Engineer: The target is an S26 family signal peptidase from Acetobacteraceae.

Target sequence: MLTGLGLIAVPTVAGWQSRVFWNASASVPLGLYIAAPADDIALGDLVLVRPPETLAAFLGERGYLARGVPLLKHVAALPPQVVCAEGTAIIVDGGSVAHRRATDRLGRALPTWHGCHALEPGEVLLLNGGEPDSLDGRYFGPLPRTSIVARLRPVWITGRGP

Starting minibinder: SVSPKDIKQIYVPDEPEEKDGKEVFYAVIKYRKGGKSKEKRYEVSSNIESIVEAVKKFFKEENQ

Computed backbone of the complex, before any changes:
């Protein structure tokens, strides 16, 4: 009866010590990052992403990302920008920002989307555009803005990335 | 030895532990070494520098 009231505890930013994350993936520099609230995100921000369930299942089945492990991606487009996927190119407001591959390293087909979409409120395109091997919005398209759980800042980057 | 790629997770639990009448936070490092999953904890403060130092200490200890 009052279960919803018990679940609406006021979230507080506990101190930043509870929001550290270690990045071991190759698409973002290896190292230690600190999370901050994602209330105001901007183009280029590095963000911590909780994939929606269907995407999380796909990533887990392919062995790309264990279930429950978040993604680290940059904000590549926000409303009202227009995003297009044409051939291999991902285009934001008329500029090419990333290229997608047909297959992963094991030769398995990667997802595609096509056409142009003006991003609606509550949508975001997430890309690590300078990383050819990043599994991101070039394959999955825009995601709900609510997939972003935190902004990230690097606090200690190892010199030994892939 | 342990490299950065062997670390699976580093986090600080939101709830402190009580030690000698004081509340204490720990940085938890989950990692693989020799094909086994392992975990170490380091006392930290609210200062990000203490967490960075815990990670440096971890690598020093695991690579001796």
């Amino acid at each position: 009866m009052l279960t919803g009231l018990g679940l609406i505890a006021v979230p507080t930013v506990a101190g930043w010590q509870s929001r550290v994350f270690w990045n071991a993936s190759a698409s973002v520099p290896l190292g230690l990052y600190i999370a901050a609230p994602a209330d105001d995100i901007a183009l280029g921000d590095l963000v911590l992403v909780r994939p929606p369930e269907t995407l999380a299942a796909f990533l887990g089945e392919r062995g790309y990302l264990a279930r429950g492990v978040p993604l680290l991606k940059h904000v590549a487009a926000l409303p009202p920008q227009v995003v297009c996927a044409e051939g291999t190119a991902i285009i934001v407001d008329g500029g090419s920002v990333a290229h997608r591959r047909a297959t992963d390293r094991l030769g398995r087909a990667l997802p595609t989307w096509h056409g142009c979409h003006a991003l609606e409120p509550g949508e975001v395109l997430l890309l690590n555009g300078g990383e050819p091997d990043s599994l991101d919005g070039r394959y999955f398209g825009p995601l709900p803005r609510t997939s972003i759980v935190a902004r990230l800042r690097p606090v200690w980057i190892t010199g030994r990335g892939p | 030895s342990v490299s950065p790629k062997d670390i699976k997770q580093i986090y600080v639990p939101d709830e402190p532990e009580e030690k000698d009448g004081k509340e204490v936070f720990y940085a938890v490092i989950k990692y693989r070494k020799g094909g086994k999953s392992k975990e170490k904890r380091y006392e930290v403060s609210s200062n990000i520098e203490s967490i960075v130092e815990a990670v440096k200490k971890f690598f020093k200890e695991e690579n001796q």

Analyst: All structures and binding outcomes here come from computation, not from measurement.

Engineer: What does the binder loop mutation D14R do?

Analyst: It is predicted to be neutral, so the starting design stays. Asp14 hydrogen-bonds to target Ser18, whereas arginine only brushes target Gln17. Binder Ile51 also gains contact with target Trp16.

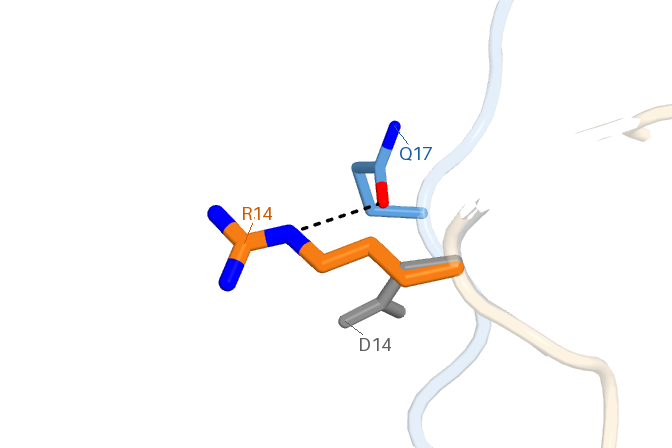
D14R near target Gln17, with the old side chain gray, the new one orange and target residues blue. In every panel, a dashed line is a polar contact in that particular model; a bond that most other predictions lack is treated as absent in the text.

Engineer: And V55Q, in the helix?

Analyst: The prediction is damaging. Val55 rests against target Trp156, and with glutamine no reliable binding arrangement emerges. A polar amide probably suits that aromatic surface poorly.

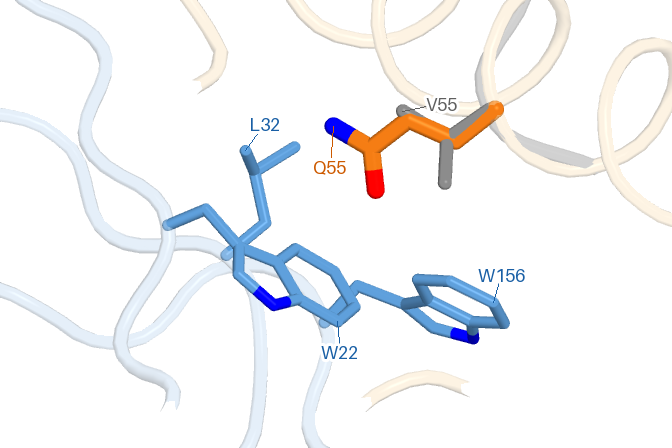
V55Q overlaid on the earlier pose, with target Trp22, Leu32 and Trp156.

Engineer: What about K56Y next door?

Analyst: This is also predicted to be damaging, leaving the binder's placement uncertain. Lys56 lies against target Trp156, perhaps through its flexible hydrocarbon stretch, which a rigid ring may not mimic.

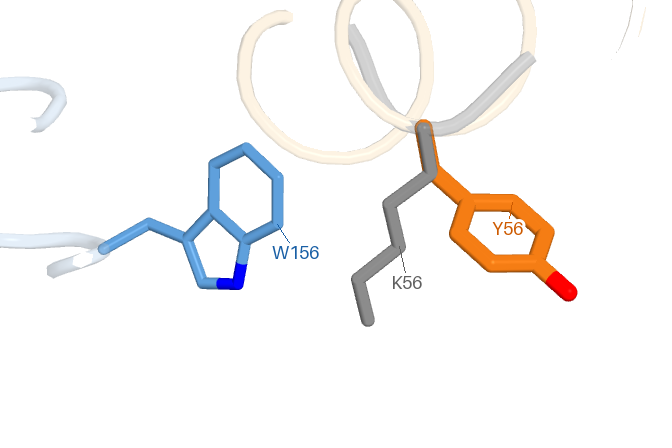
K56Y overlaid on the earlier pose, with target Trp156.

Engineer: How does I7Y fare, in an early loop?

Analyst: It comes out as damaging in the prediction. Ile7 touches target Trp22, while the tyrosine variant has no dependable pose. The spot may need a compact hydrophobic group.

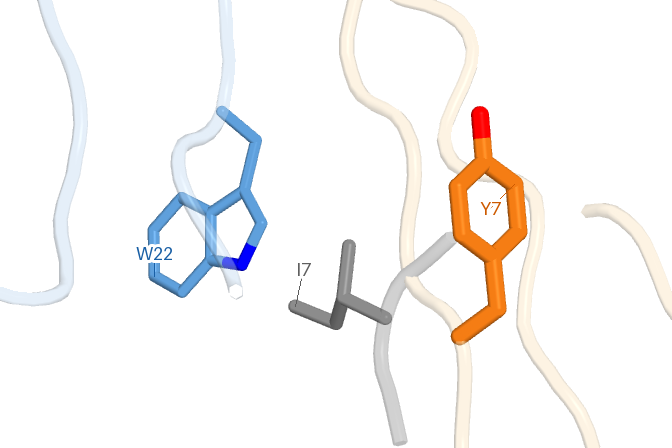
I7Y overlaid on the earlier pose, with target Trp22.

Engineer: And S46V, just before the helix?

Analyst: It is predicted to be tolerated, without gain, and is not kept. Serine grazes target Trp16 and Gln17, and valine grazes only Gln17, so little seems at stake.

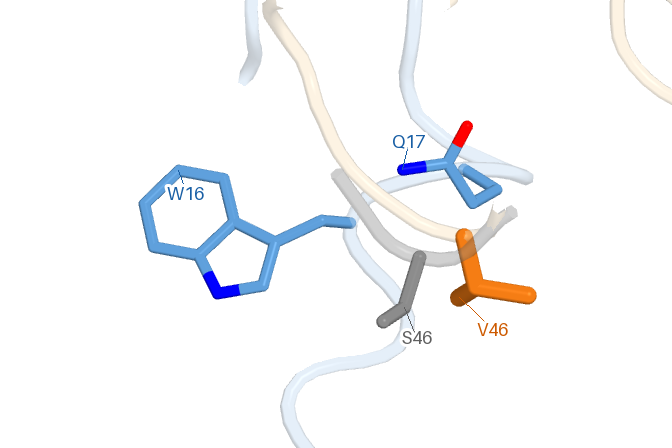
S46V with target Trp16 and Gln17.

Engineer: What happens with P4F, Y11M and N47D together?

Analyst: The trio is predicted to be advantageous and becomes the best design so far. Pro4 touches target Thr158 and hydrogen-bonds through its backbone to target Trp22. Phe4 spreads across target Trp22, Leu30, Gly31, Trp156, Ile157 and Thr158. The pose shifts, and binder Ile7 now makes the backbone bond to Trp22.

Met11 loses tyrosine's faint contact with target Val20, and Asp47, like asparagine, only skims target Trp16. Burying the new ring is a plausible explanation, but this trial cannot separate the mutations.

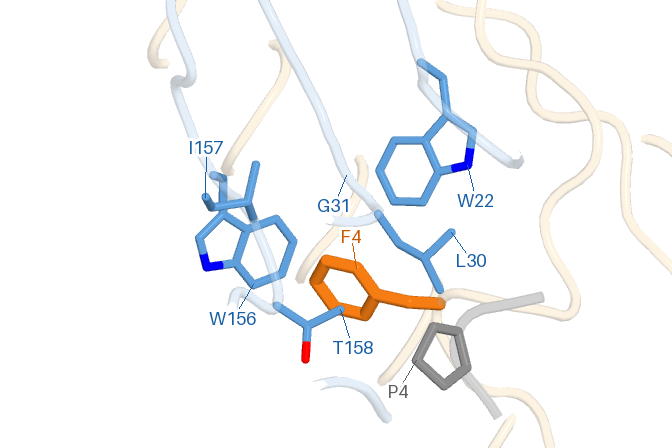
P4F with target Trp22, Leu30, Gly31, Trp156, Ile157 and Thr158.

Engineer: On that design, what does Q9E do in the first strand?

Analyst: The predicted effect is severely damaging, with no trustworthy pose. Gln9 only grazes target Trp22, so contacts hardly explain it. A negative charge beside that hydrophobic patch may be costly.

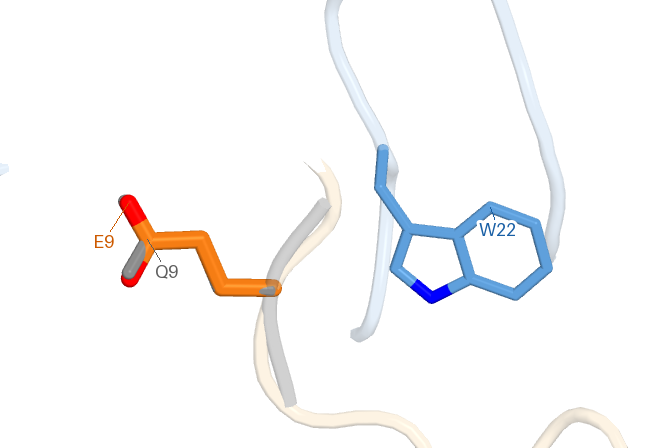
Q9E overlaid on the earlier pose, with target Trp22.

Engineer: How about I10V, V12I and E23G?

Analyst: Together they are predicted to be tolerated, and the best design so far is unchanged. Val10 keeps isoleucine's contact with target Trp22. Position 12 trades target Trp16 for Val20, while binder Ser46 picks up Trp16. Position 23 has no lasting target contact either way. The conservative swaps apparently preserve the hydrophobic fit.

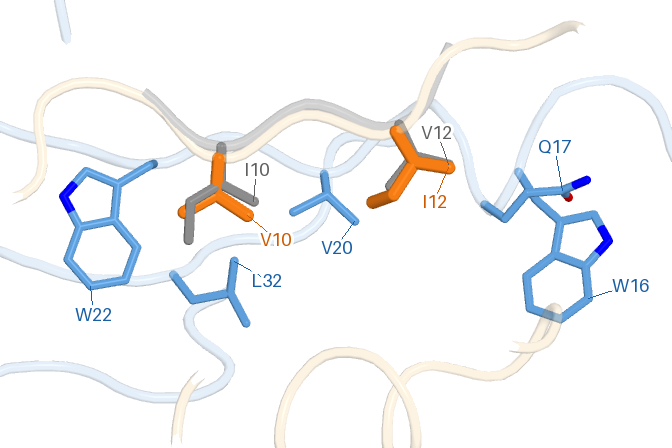
V12I and I10V with target Trp16, Gln17, Val20, Trp22 and Leu32.

Engineer: And K5M, F25Y and I48F?

Analyst: That combination is predicted to be very damaging, and the binder finds no convincing position. Beforehand, Lys5 skims target Leu30, Phe25 makes no stable target contact, and helix residue Ile48 sits against target Ile34 and Val155. Crowding at 48 is possible, but no single mutation can be blamed.

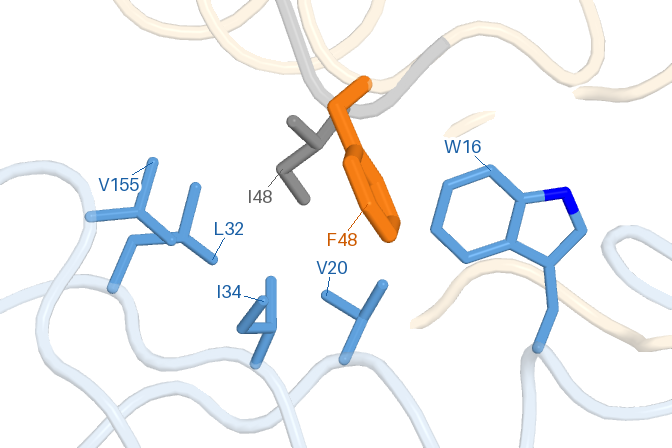
I48F overlaid on the earlier pose, with target Trp16, Val20, Leu32, Ile34 and Val155.

Engineer: What about E23D, in the third strand?

Analyst: No real change is predicted, and it is not retained. Neither side chain engages the target consistently, and the charge is the same.

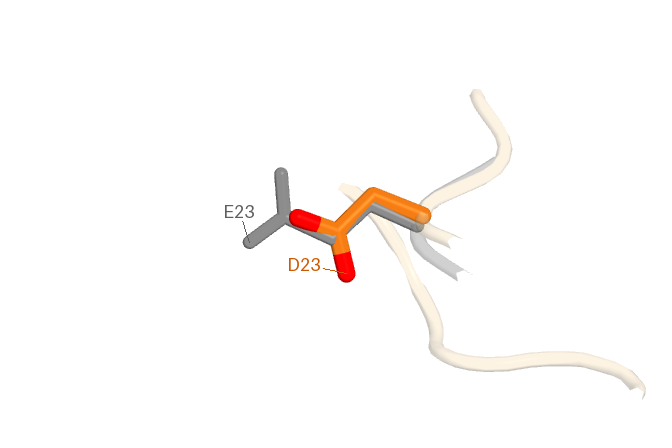
E23D, with no target residue close enough to draw.

Engineer: How does V55F do?

Analyst: The prediction marks it as damaging. Valine's contact with target Trp156 gives way to an uncertain pose. Since glutamine also fares poorly, this helix position seems to need a side chain both small and nonpolar.

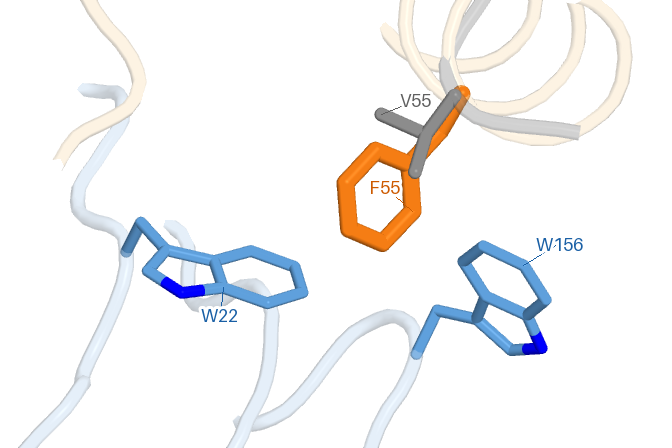
V55F overlaid on the earlier pose, with target Trp22 and Trp156.

Engineer: What does D14R do on the current design?

Analyst: Here it is predicted to be strongly advantageous, giving a new best design so far. Asp14 hydrogen-bonds to the backbone of target Trp16 and Gln17. Arg14 lies along target Gln17, Ser18 and Arg19, pairs backbones with Gln17, and bonds to the backbone of Ser18 and Ala35. Its long reach and hydrogen-bond donors suit backbone carbonyls.

The pose shifts again. The backbone bond to target Trp22 passes from binder Ile7 to Phe4, which leaves target Ile157. Binder Lys5 and Ile10 settle against target Leu30 and Leu32, respectively. Because D14R is neutral in the starting design, its benefit seems to depend on the mutations kept since.

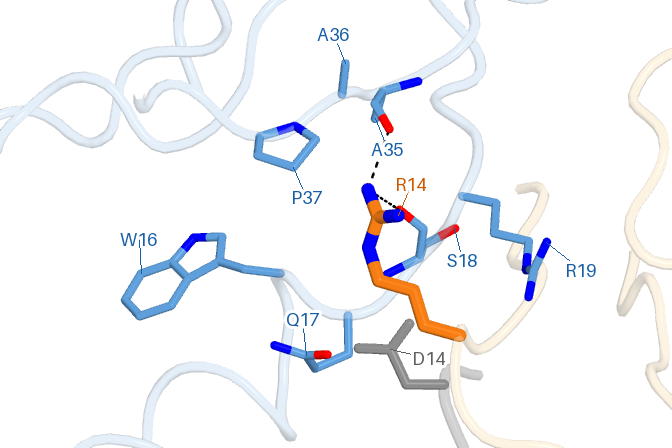
D14R with target Trp16, Gln17, Ser18, Arg19, Ala35, Ala36 and Pro37.

Engineer: And V12M, in the same loop?

Analyst: It is predicted to be highly damaging. Methionine keeps valine's backbone bonds to target Ser18 and Arg19, and still touches Arg19, but loses target Val20. Binder Ile10 also leaves target Leu32, although Ile7 regains its bond to target Trp22. With isoleucine tolerated earlier alongside other mutations, a branched side chain may fit best.

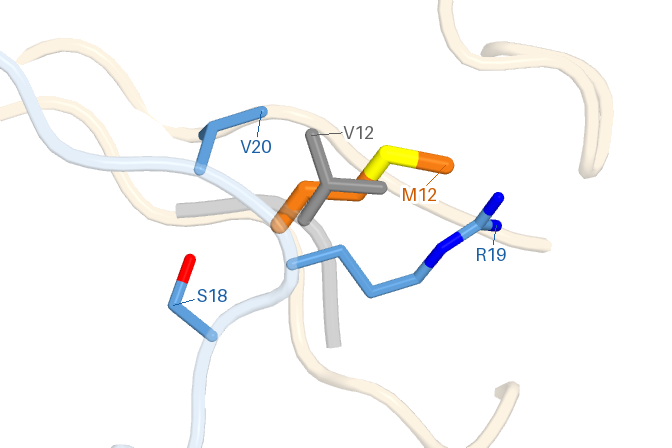
V12M with target Ser18, Arg19 and Val20.

Engineer: What follows from R14M?

Analyst: A damaging effect is predicted. Methionine retains the backbone pairing with target Gln17, touches Gln17 and Arg19, and adds a backbone bond to Arg19. However, the bonds to target Ser18 and Ala35 vanish, suggesting that arginine's polar tip matters beyond its length.

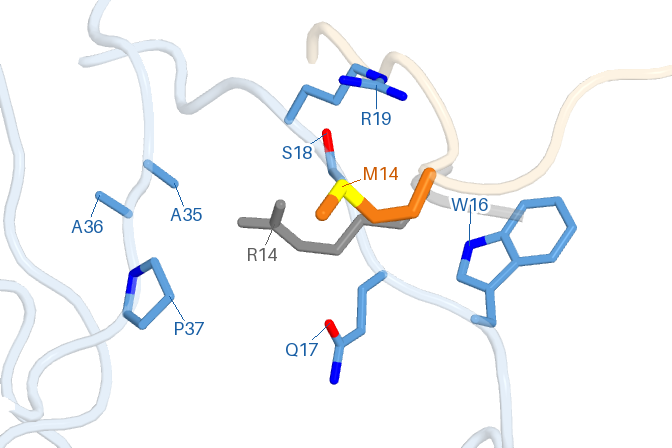
R14M with target Trp16, Gln17, Ser18, Arg19, Ala35, Ala36 and Pro37.

Engineer: How about F25W, in the third strand?

Analyst: This mutation is predicted to be advantageous and joins the best design so far. Both rings merely brush target Arg19, so the contacts do not explain the gain.

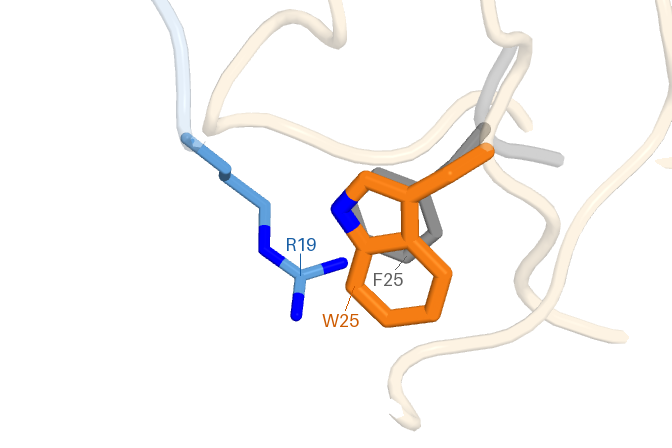
F25W with target Arg19.

Engineer: And I7K?

Analyst: Predictions make it severely damaging. Isoleucine sits against target Trp22, and lysine leaves no credible pose. As with tyrosine, a longer side chain with a polar end seems a poor substitute.

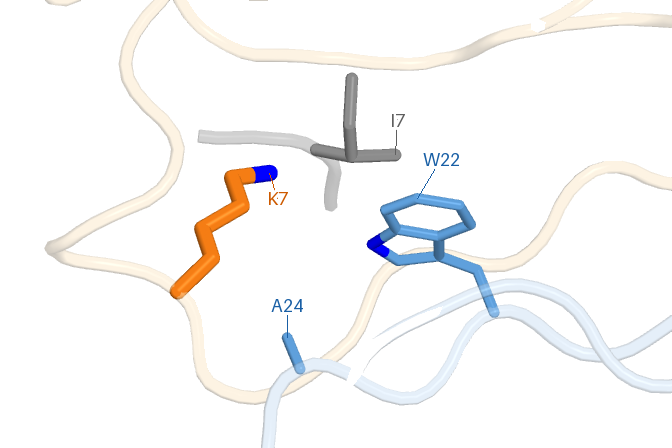
I7K overlaid on the earlier pose, with target Trp22 and Ala24.

Engineer: What about F4L, R14K and K56E together?

Analyst: The set is predicted to be heavily damaging, with no reliable placement. It shrinks the Phe4 side chain that covers target Trp22, Leu30 and Trp156, replaces the Arg14 group that reaches target Ala35, and reverses a charge beside Trp156. Any of these could contribute.

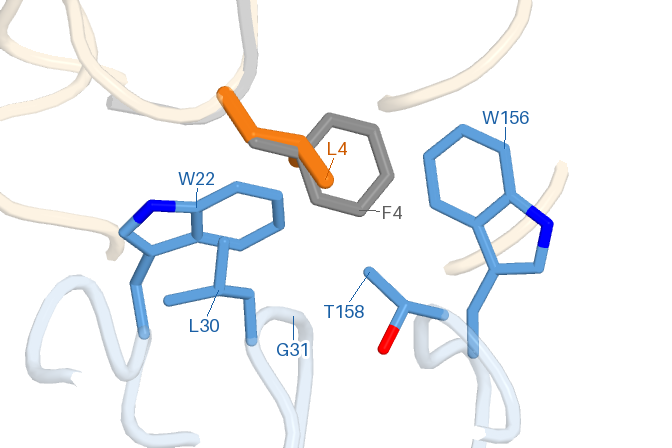
F4L overlaid on the earlier pose, with target Trp22, Leu30, Gly31, Trp156 and Thr158.

Engineer: Which design comes out best overall?

Analyst: The one carrying P4F, Y11M, D14R, F25W and N47D. It is predicted to bind far better than the start, with a confidently modelled interface.

Final sequence: SVSFKDIKQIMVPREPEEKDGKEVWYAVIKYRKGGKSKEKRYEVSSDIESIVEAVKKFFKEENQ

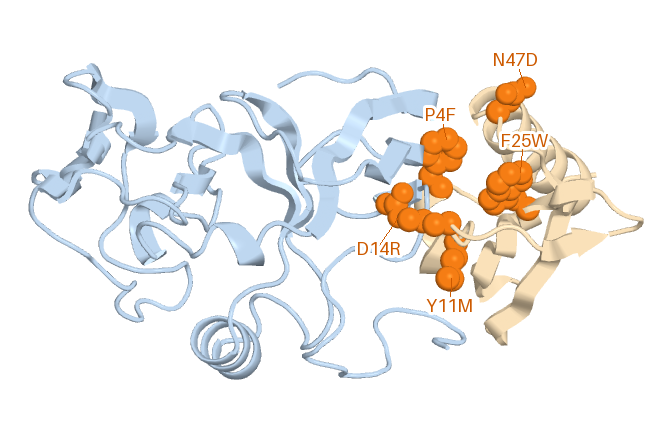
The final complex, with the target pale blue, the binder pale orange and side chains that differ from the start as orange spheres.

Engineer: What does this target want from a binder?

Analyst: The predictions favor hydrophobic cover over target Trp22 and Trp156. Binder Phe4 and Phe59 touch both, Ile7 and Ile10 meet Trp22, and Val52, Val55 and Lys56 line Trp156. Binder Ile48 and Ile51 extend the patch to target Ile34, Val155 and Val20.

They also favor hydrogen bonds to the target loop from Trp16 to Arg19, with arginine at binder position 14 and a compact branched residue at 12, in the pose that accompanies Phe4, Met11 and Asp47. Tryptophan is preferred at 25 for unclear reasons, while 23 appears permissive.

They disfavor larger or polar replacements at binder positions 7 and 55, glutamate at 9, methionine at 12 or 14, and tyrosine at 56.